Researcher: What surface of the target does the binder cover? The target is a DNA breaking-rejoining protein from Edwardsiella, possibly a single domain of it, and the binder is a nanobody.

Target sequence: MPEYFAFFIKAKKQSGQQDMLFCCQADSVRVAYSQLYRALTASALHLDDYFTPRRTPLPIGIKLPAEGKLDRAFCRRYHLVGDRWLKRPRPVC

Starting nanobody: QVQLQESGGGLVQPGGSLRLSCAASGSVSSIIMMGWYRQPPGKQREWVATIVRNGEIIYADSVKGRFAISRDNAKNTVYLQMNDLKPEDTAVYYCNAFLPRGDSWGQGTQVTVSS

Backbone model:
């Protein structure tokens, strides 16, 4: 039975890039990593701009982004604090 | 291209221990994860353990608590410490390296657990 997996791809501070979330269904974590890295390789991203992806807990009570895509919009709204995804604070004015 | 060389197999009594090694050479910076599979006599190859480039470690349920995978990045070598070995652990053990382009496999090393 396939499970859901989420991966956080954090941009390095000076890269000018945005963080990404990658969600997928897979029969194992090994297959999930395979899907992630195929997506990363197929993108035109400079992987040196990013830290090594890490597996994260699924966002609880939050709609997941589309499977199989490197999603930036989720990471603009939410950030990972410990093992929980939380809504980002409003910008300080 | 990645080449994998396994070592450390052999004959051991039930309850014994062995440590397998897998040295990687070639384009090792392309490796996403490494792990161990095994093929028992007359059975299909089955997954045993994986270590991901980010350090995450995952085990098959049948070996949890008895086997430990580890990595020495300076030597580009992955180890499988096998403790409390049982006759059902008898198999050819294969090292695997996953790359986005495809997998690389070692030649296999025989582990036999017998009285």
């Amino acid at each position: 039975m396939p499970e859901y997996f989420a991966f956080f791809i954090k941009a390095k501070k000076q890269s000018g890039q945005q963080d990404m979330l990658f969600c997928c269904q897979a029969d194992s974590v090994r297959v999930a990593y395979s899907q992630l890295y195929r997506a990363l390789t197929a993108s035109a991203l400079h992987l040196d701009d990013y830290f090594t992806p890490r597996r994260t807990p699924l966002p609880i009570g939050i709609k997941l982004p589309a499977e199989g895509k490197l999603d930036r919009a989720f990471c603009r709204r939410y950030h990972l604090v410990g093992d929980r995804w939380l809504k980002r604070p409003r910008p300080v004015c | 291209q990645v080449q994998l060389q396994e070592s450390g197999g052999g004959l051991v009594q039930p309850g014994g221990s062995l440590r397998l090694s897998c040295a990687a050479s070639g384009s090792v910076s392309s490796i996403i994860m490494m792990g161990w599979y095994r093929q028992p006599p007359g059975k299909q190859r089955e997954w045993v353990a994986t270590i991901v480039r980010n350090g995450e470690i995952i085990y098959a349920d049948s070996v949890k608590g008895r086997f430990a995978i580890s990595r020495d990045n300076a030597k580009n070598t992955v180890y499988l410490q096998m403790n409390d070995l049982k006759p059902e652990d008898t198999a050819v053990y294969y090292c695997n390296a996953f790359l986005p382009r495809g997998d690389s496999w070692g030649q296999g090393t025989q582990v036999t657990v017998s009285s």

Modeller: A mostly helical face, with the target's Val29, Arg30, Tyr33, Ser34, Tyr37, Arg38 and Thr41, beside a loop carrying Thr52 and Pro53. Numbering is sequential along each chain and follows no antibody scheme. All structures and binding outcomes here are computed, not measured.

Researcher: The first step combines R53N and E56V. What is the verdict: tighter, looser or the same binding?

Modeller: Much looser, by prediction. In the binder's CDR2, Arg53 rests against the target's Thr52, while Glu56 hydrogen-bonds to its Tyr33 and forms a salt bridge with its Arg55. Asparagine has less reach than arginine, and valine can make neither polar link. The variant has no reliable placement, so the starting design remains the running best.

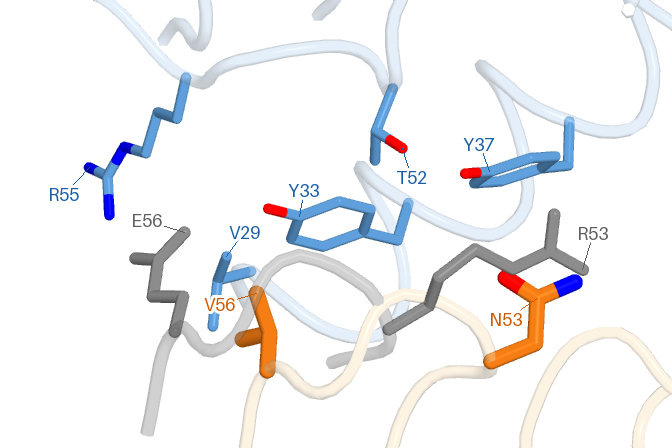
E56V and R53N near the target's Val29, Tyr33, Tyr37, Thr52 and Arg55, with old side chains gray, new ones orange and target residues blue. In every panel, a dashed line is a polar contact in that particular model; a bond that most other predictions lack is treated as absent in the text.

Researcher: In which direction do M33S and E56D push binding?

Modeller: Sharply downward in the model, with no dependable pose. The binder's Met33, in CDR1, lies against the target's Arg30 and Tyr33, and serine is probably too small to fill that space. Aspartate keeps the charge of Glu56 but shortens its reach. Either change could be responsible.

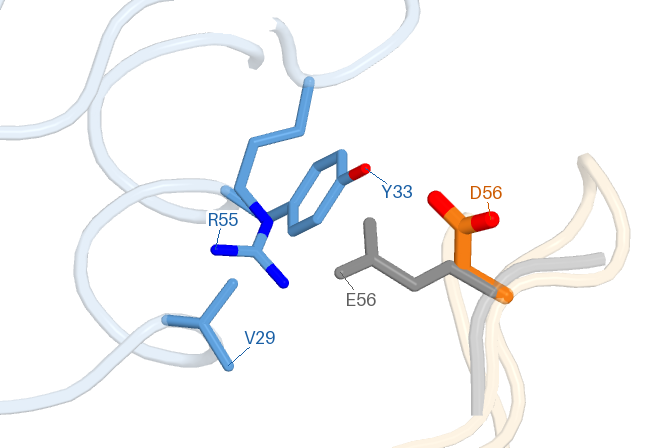
E56D laid onto the earlier design's pose, with the target's Val29, Tyr33 and Arg55.

Researcher: Do I32L and F98W make this a weaker binder?

Modeller: Yes, it is predicted to be weaker. The binder's Ile32, in CDR1, touches the target's Tyr37, and its Phe98, in CDR3, sits on the target's Ser34 and Arg38. Both changes preserve hydrophobic character, yet the pose becomes uncertain. The larger tryptophan ring may fit poorly, though this step cannot separate it from the leucine.

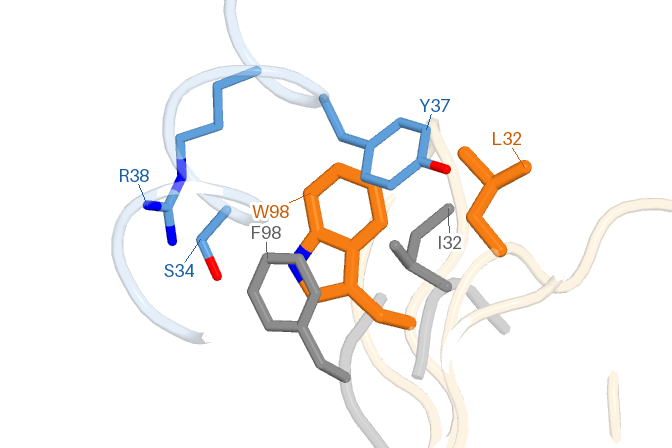
F98W and I32L beside the target's Ser34, Tyr37 and Arg38.

Researcher: Are R53F and F98D tolerated without loss of affinity?

Modeller: No, much of the predicted affinity is lost, and no convincing complex emerges. A rigid ring replaces the binder's flexible Arg53 beside the target's Thr52. Aspartate at 98 might seem a natural partner for the target's Arg38, but it gives up the broad surface that phenylalanine lays against the helix.

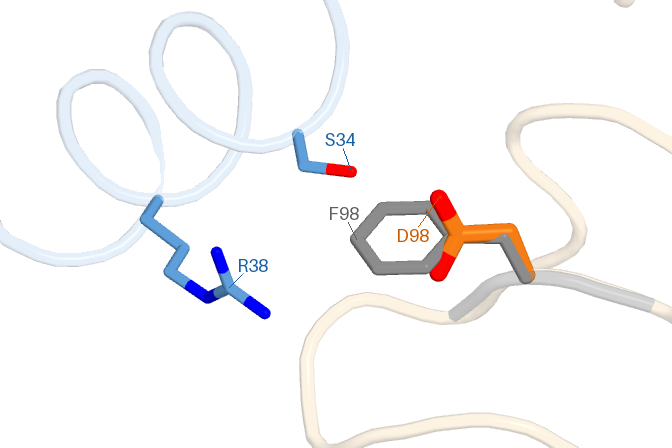
F98D laid onto the earlier design's pose, with the target's Ser34 and Arg38.

Researcher: Judge the variant with F98S and P100E: does binding drop?

Modeller: Yes, predicted binding drops steeply. Serine removes the ring at binder position 98, and glutamate replaces Pro100, which touches the target's Thr41 and probably stiffens CDR3. Making both contacts polar plausibly undermines the loop's fit, although the new pose is too doubtful to show it.

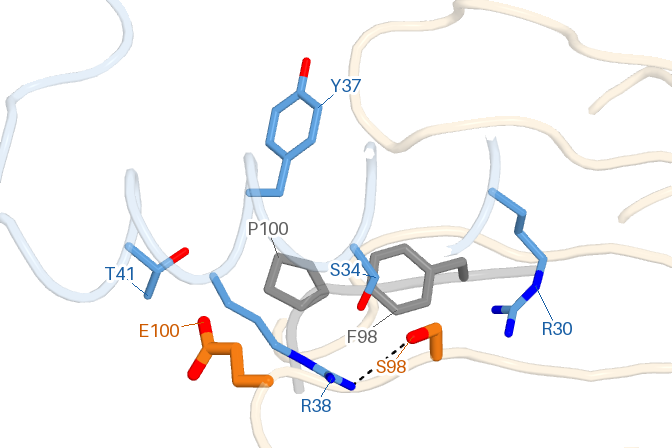
F98S and P100E with the target's Arg30, Ser34, Tyr37, Arg38 and Thr41.

Researcher: Rate E56R with F98N: does the pair help, hurt or do nothing?

Modeller: It hurts predicted binding badly, leaving no trustworthy pose. Arginine at binder position 56 would put a positive charge near the target's Arg55, where glutamate offers a negative one. Asparagine at 98 again exchanges a nonpolar ring for a small polar group.

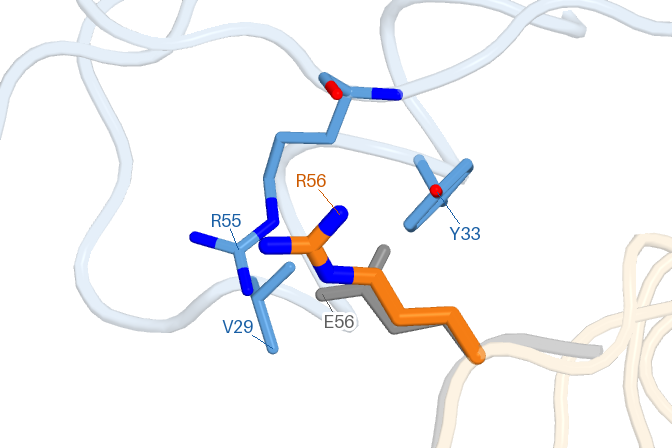
E56R laid onto the earlier design's pose, with the target's Val29, Tyr33 and Arg55.

Researcher: What is the verdict on V52T and P100G?

Modeller: Far looser predicted binding, without a settled pose. The binder's Val52, in CDR2, leans on the target's Tyr33, and threonine has a similar shape but brings a hydroxyl to that nonpolar contact. Glycine removes the proline ring next to the target's Thr41 and may let CDR3 move too freely. The running best is still the starting design.

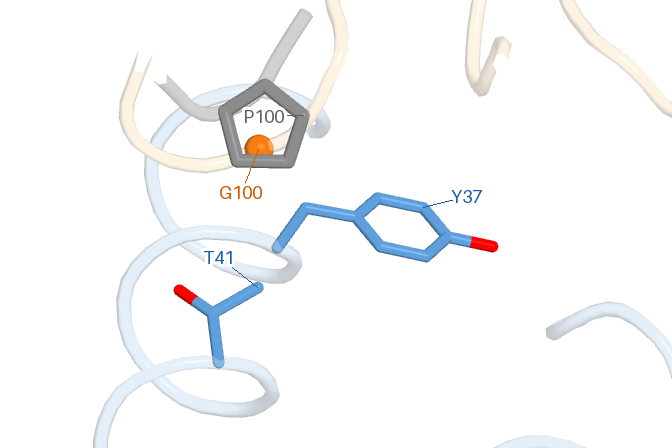
P100G near the target's Tyr37 and Thr41.

Researcher: Which way do V52L and E56L move binding?

Modeller: Strongly upward in the prediction, and this becomes the running best. The binder's Leu52 keeps the contact with the target's Tyr33, using a longer nonpolar side chain. Leu56 only grazes that tyrosine, and the hydrogen bond and salt bridge of Glu56 are gone.

Nearby contacts shift too. The binder's Trp47 now meets the target's Val29, and its Thr50 meets the target's Arg30. Its Asn54 trades hydrogen bonds to the target's Tyr33 and Pro53 backbone for one to Thr52. I infer that the binder seats better against the helix, but neither leucine can take the credit alone.

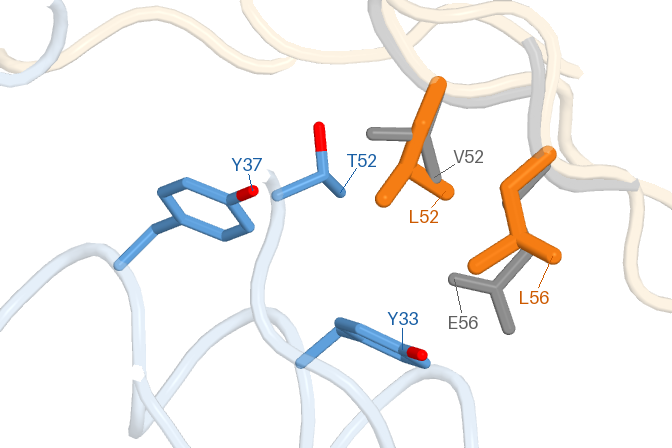
E56L and V52L, with the old binder laid onto the new pose, beside the target's Tyr33, Tyr37 and Thr52.

Researcher: Might I32A and D103E weaken that running best?

Modeller: Yes, the model expects a weaker binder. Ala32 still touches the target's Tyr37, and Glu103 in CDR3 keeps the salt bridge that Asp103 makes with the target's Arg30. New contacts even appear, including a salt bridge from the binder's Arg53 to the target's Asp48. The contacts do not explain the decline, though alanine does offer less surface to bury.

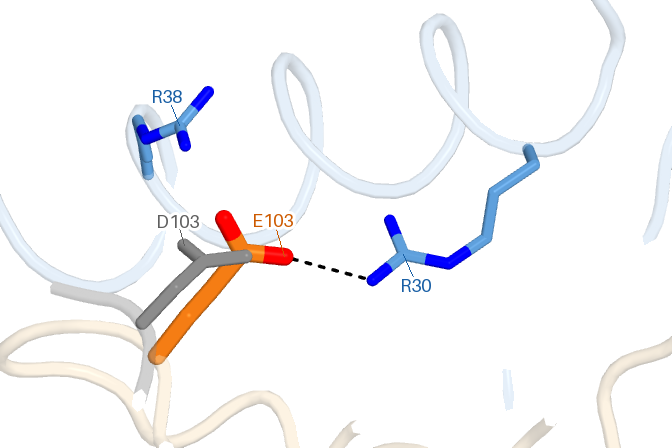
D103E with the target's Arg30 and Arg38.

Researcher: Can the binder take L52T and I58F without losing affinity?

Modeller: No, the computed loss is large, and the binder finds no clear position. Threonine puts a shorter, more polar side chain where Leu52 meets the target's Tyr33. The binder's Ile58, also in CDR2, nestles among the target's Val29, Arg30 and Tyr33, where phenylalanine may be too bulky.

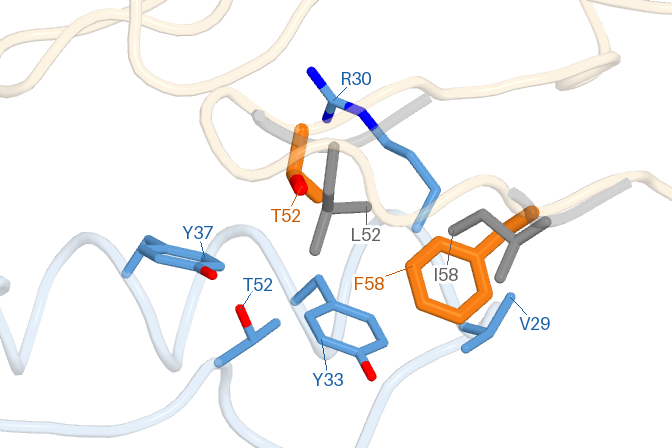
I58F and L52T with the target's Val29, Arg30, Tyr33, Tyr37 and Thr52.

Researcher: Does binding drop with N54F and F98Y?

Modeller: Yes, it is predicted to drop a long way, with no credible pose. Phenylalanine at binder position 54 cannot make the hydrogen bond to the target's Thr52. Phe98 by now touches the target's Tyr37 as well as Ser34 and Arg38, and that setting may not accommodate an added hydroxyl.

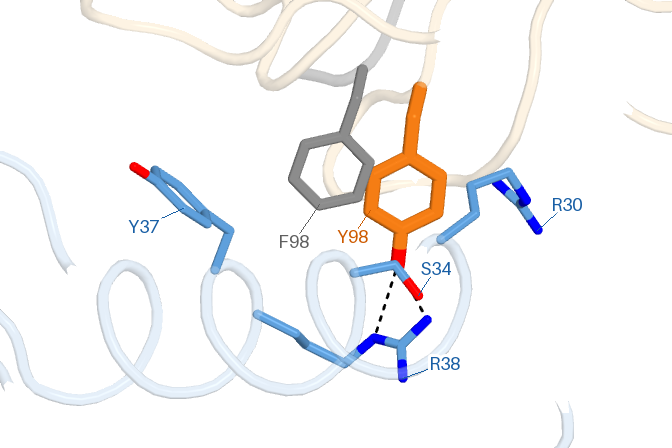
F98Y among the target's Arg30, Ser34, Tyr37 and Arg38.

Researcher: How do you rate I32L with L99D?

Modeller: The pair helps predicted binding and becomes the running best. The binder's Leu32 keeps the target's Tyr37 and also reaches its Leu47, extending the nonpolar contact. The binder's Met33 picks up that tyrosine too, while its own framework Tyr37 loses a hydrogen bond to the target's Arg30.

Position 99, in CDR3, makes no lasting contact as either leucine or aspartate. Leu32 is therefore the more visible explanation, though an indirect effect of Asp99 remains possible. The result also casts suspicion on tryptophan in the earlier pairing of I32L with F98W.

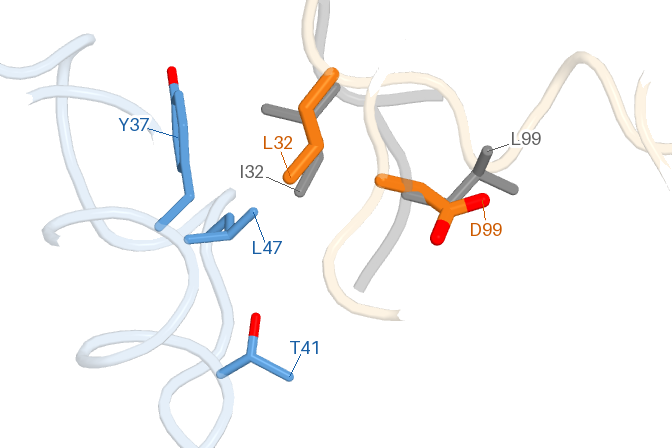
I32L and L99D with the target's Tyr37, Thr41 and Leu47.

Researcher: Tighter, looser or the same with F98R and D103P?

Modeller: Much looser, the model predicts, and it cannot place the binder with confidence. Arginine at binder position 98 would bring like charge close to the target's Arg38. Proline at 103 removes the acid that pairs with the target's Arg30 and may also distort CDR3.

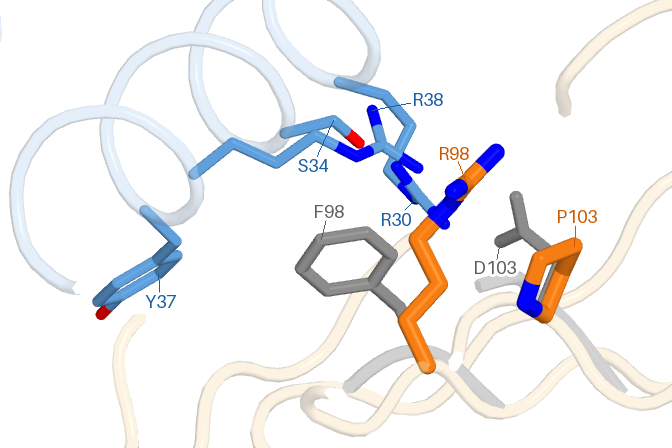
F98R and D103P laid onto the earlier design's pose, with the target's Arg30, Ser34, Tyr37 and Arg38.

Researcher: Where do M33Y and F98E take binding?

Modeller: Far downward in the prediction, with the pose unresolved. The binder's Met33 now fits among the target's Arg30, Tyr33, Ser34 and Tyr37, a space that may suit a flexible chain better than a stiff ring. Glutamate at 98 offers a charge for the target's Arg38 but sacrifices the aromatic packing.

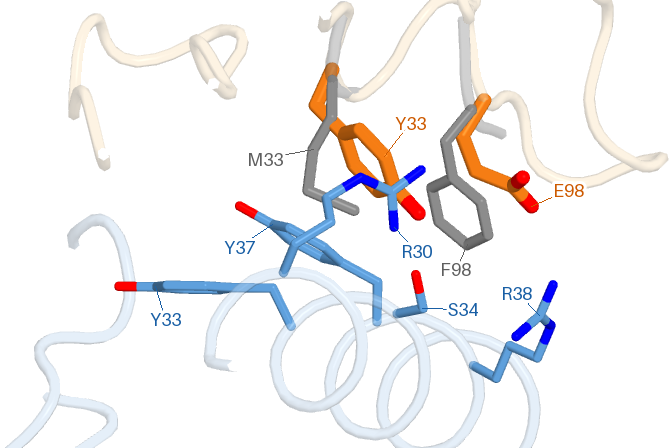
M33Y and F98E laid onto the earlier design's pose, with the target's Arg30, Tyr33, Ser34, Tyr37 and Arg38.

Researcher: Would N54F with L56I give a weaker binder?

Modeller: Yes, weaker by prediction. The binder's Phe54 still touches the target's Thr52 but loses the hydrogen bond. Ile56 rests on that threonine, which Leu56 only brushes. Farther away, the binder's Leu32 slips off the target's Leu47 and its Trp47 off the target's Ser28, suggesting a shift in seating. Since N54F can retain a pose here, F98Y may have driven the larger loss in their earlier pairing.

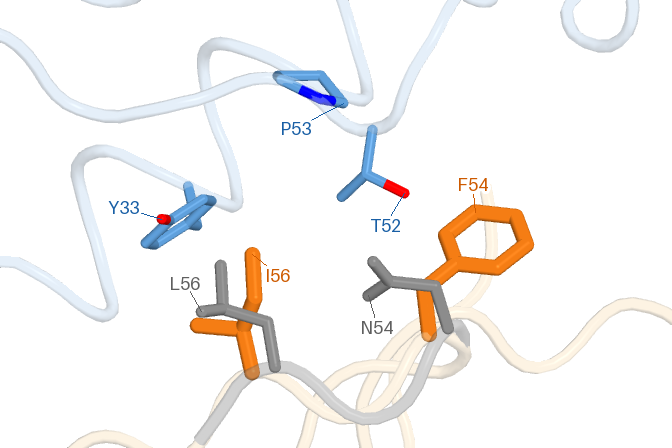
N54F and L56I beside the target's Tyr33, Thr52 and Pro53.

Researcher: Are M33Q and N54S tolerated?

Modeller: No, predicted affinity falls greatly, and no reliable pose remains. Glutamine is about as long as the binder's Met33 but puts a polar amide between the target's tyrosines. Serine at binder position 54 can hydrogen-bond, yet may be too short to reach the target's Thr52.

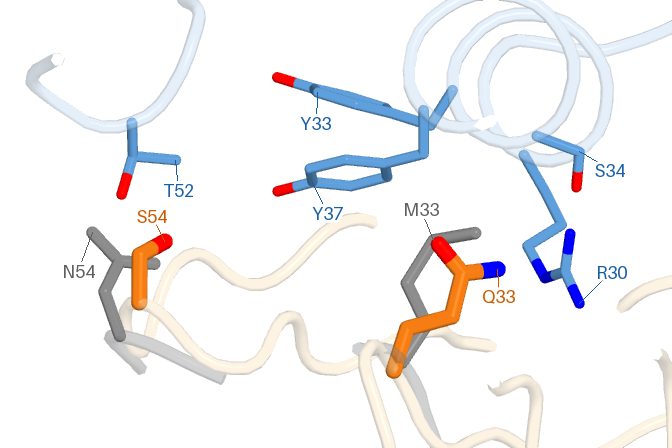
M33Q and N54S laid onto the earlier design's pose, with the target's Arg30, Tyr33, Ser34, Tyr37 and Thr52.

Researcher: Which design is best overall?

Modeller: The one carrying V52L, E56L, I32L and L99D. Its predicted binding is far better than the starting design's, although confidence in the interface is only moderate.

Final nanobody: QVQLQESGGGLVQPGGSLRLSCAASGSVSSILMMGWYRQPPGKQREWVATILRNGLIIYADSVKGRFAISRDNAKNTVYLQMNDLKPEDTAVYYCNAFDPRGDSWGQGTQVTVSS

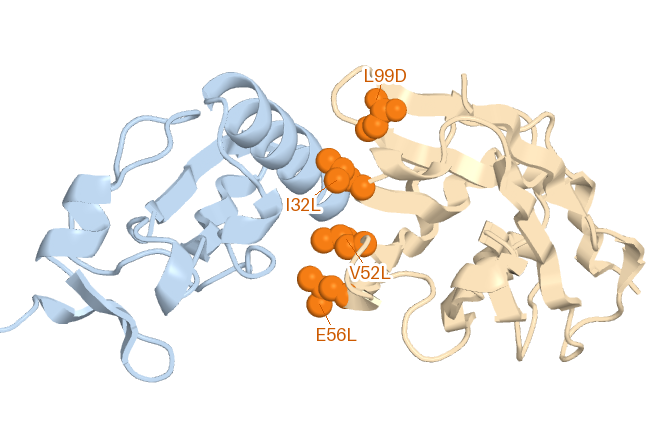
The whole final complex, with the target pale blue, the binder pale orange and side chains that differ from the start as orange spheres.

Researcher: What does this target want from a binder?

Modeller: The predictions favor nonpolar side chains along its helical face. The binder's Leu32, Met33 and Leu52 cover the target's Tyr33 and Tyr37 between them, while its Trp47 and Ile58 cover the target's Val29 and Arg30. In CDR3, Phe98 lies on the target's Ser34, Tyr37 and Arg38, and Pro100 on its Thr41.

The favored polar contacts are specific: the binder's Asp103 and Asn96 engage the target's Arg30, and its Asn54 hydrogen-bonds to the target's Thr52. The original salt bridge from binder position 56 appears dispensable, at least with leucine at both 52 and 56.

Because every step pairs changes, the cautions apply to single positions only by inference. The predictions argue against polar replacements at binder positions 33, 52 and 100, bulky rings at 33, 54 and 58, and above all against replacing Phe98, since every variant that does so fares worse, even with another aromatic residue.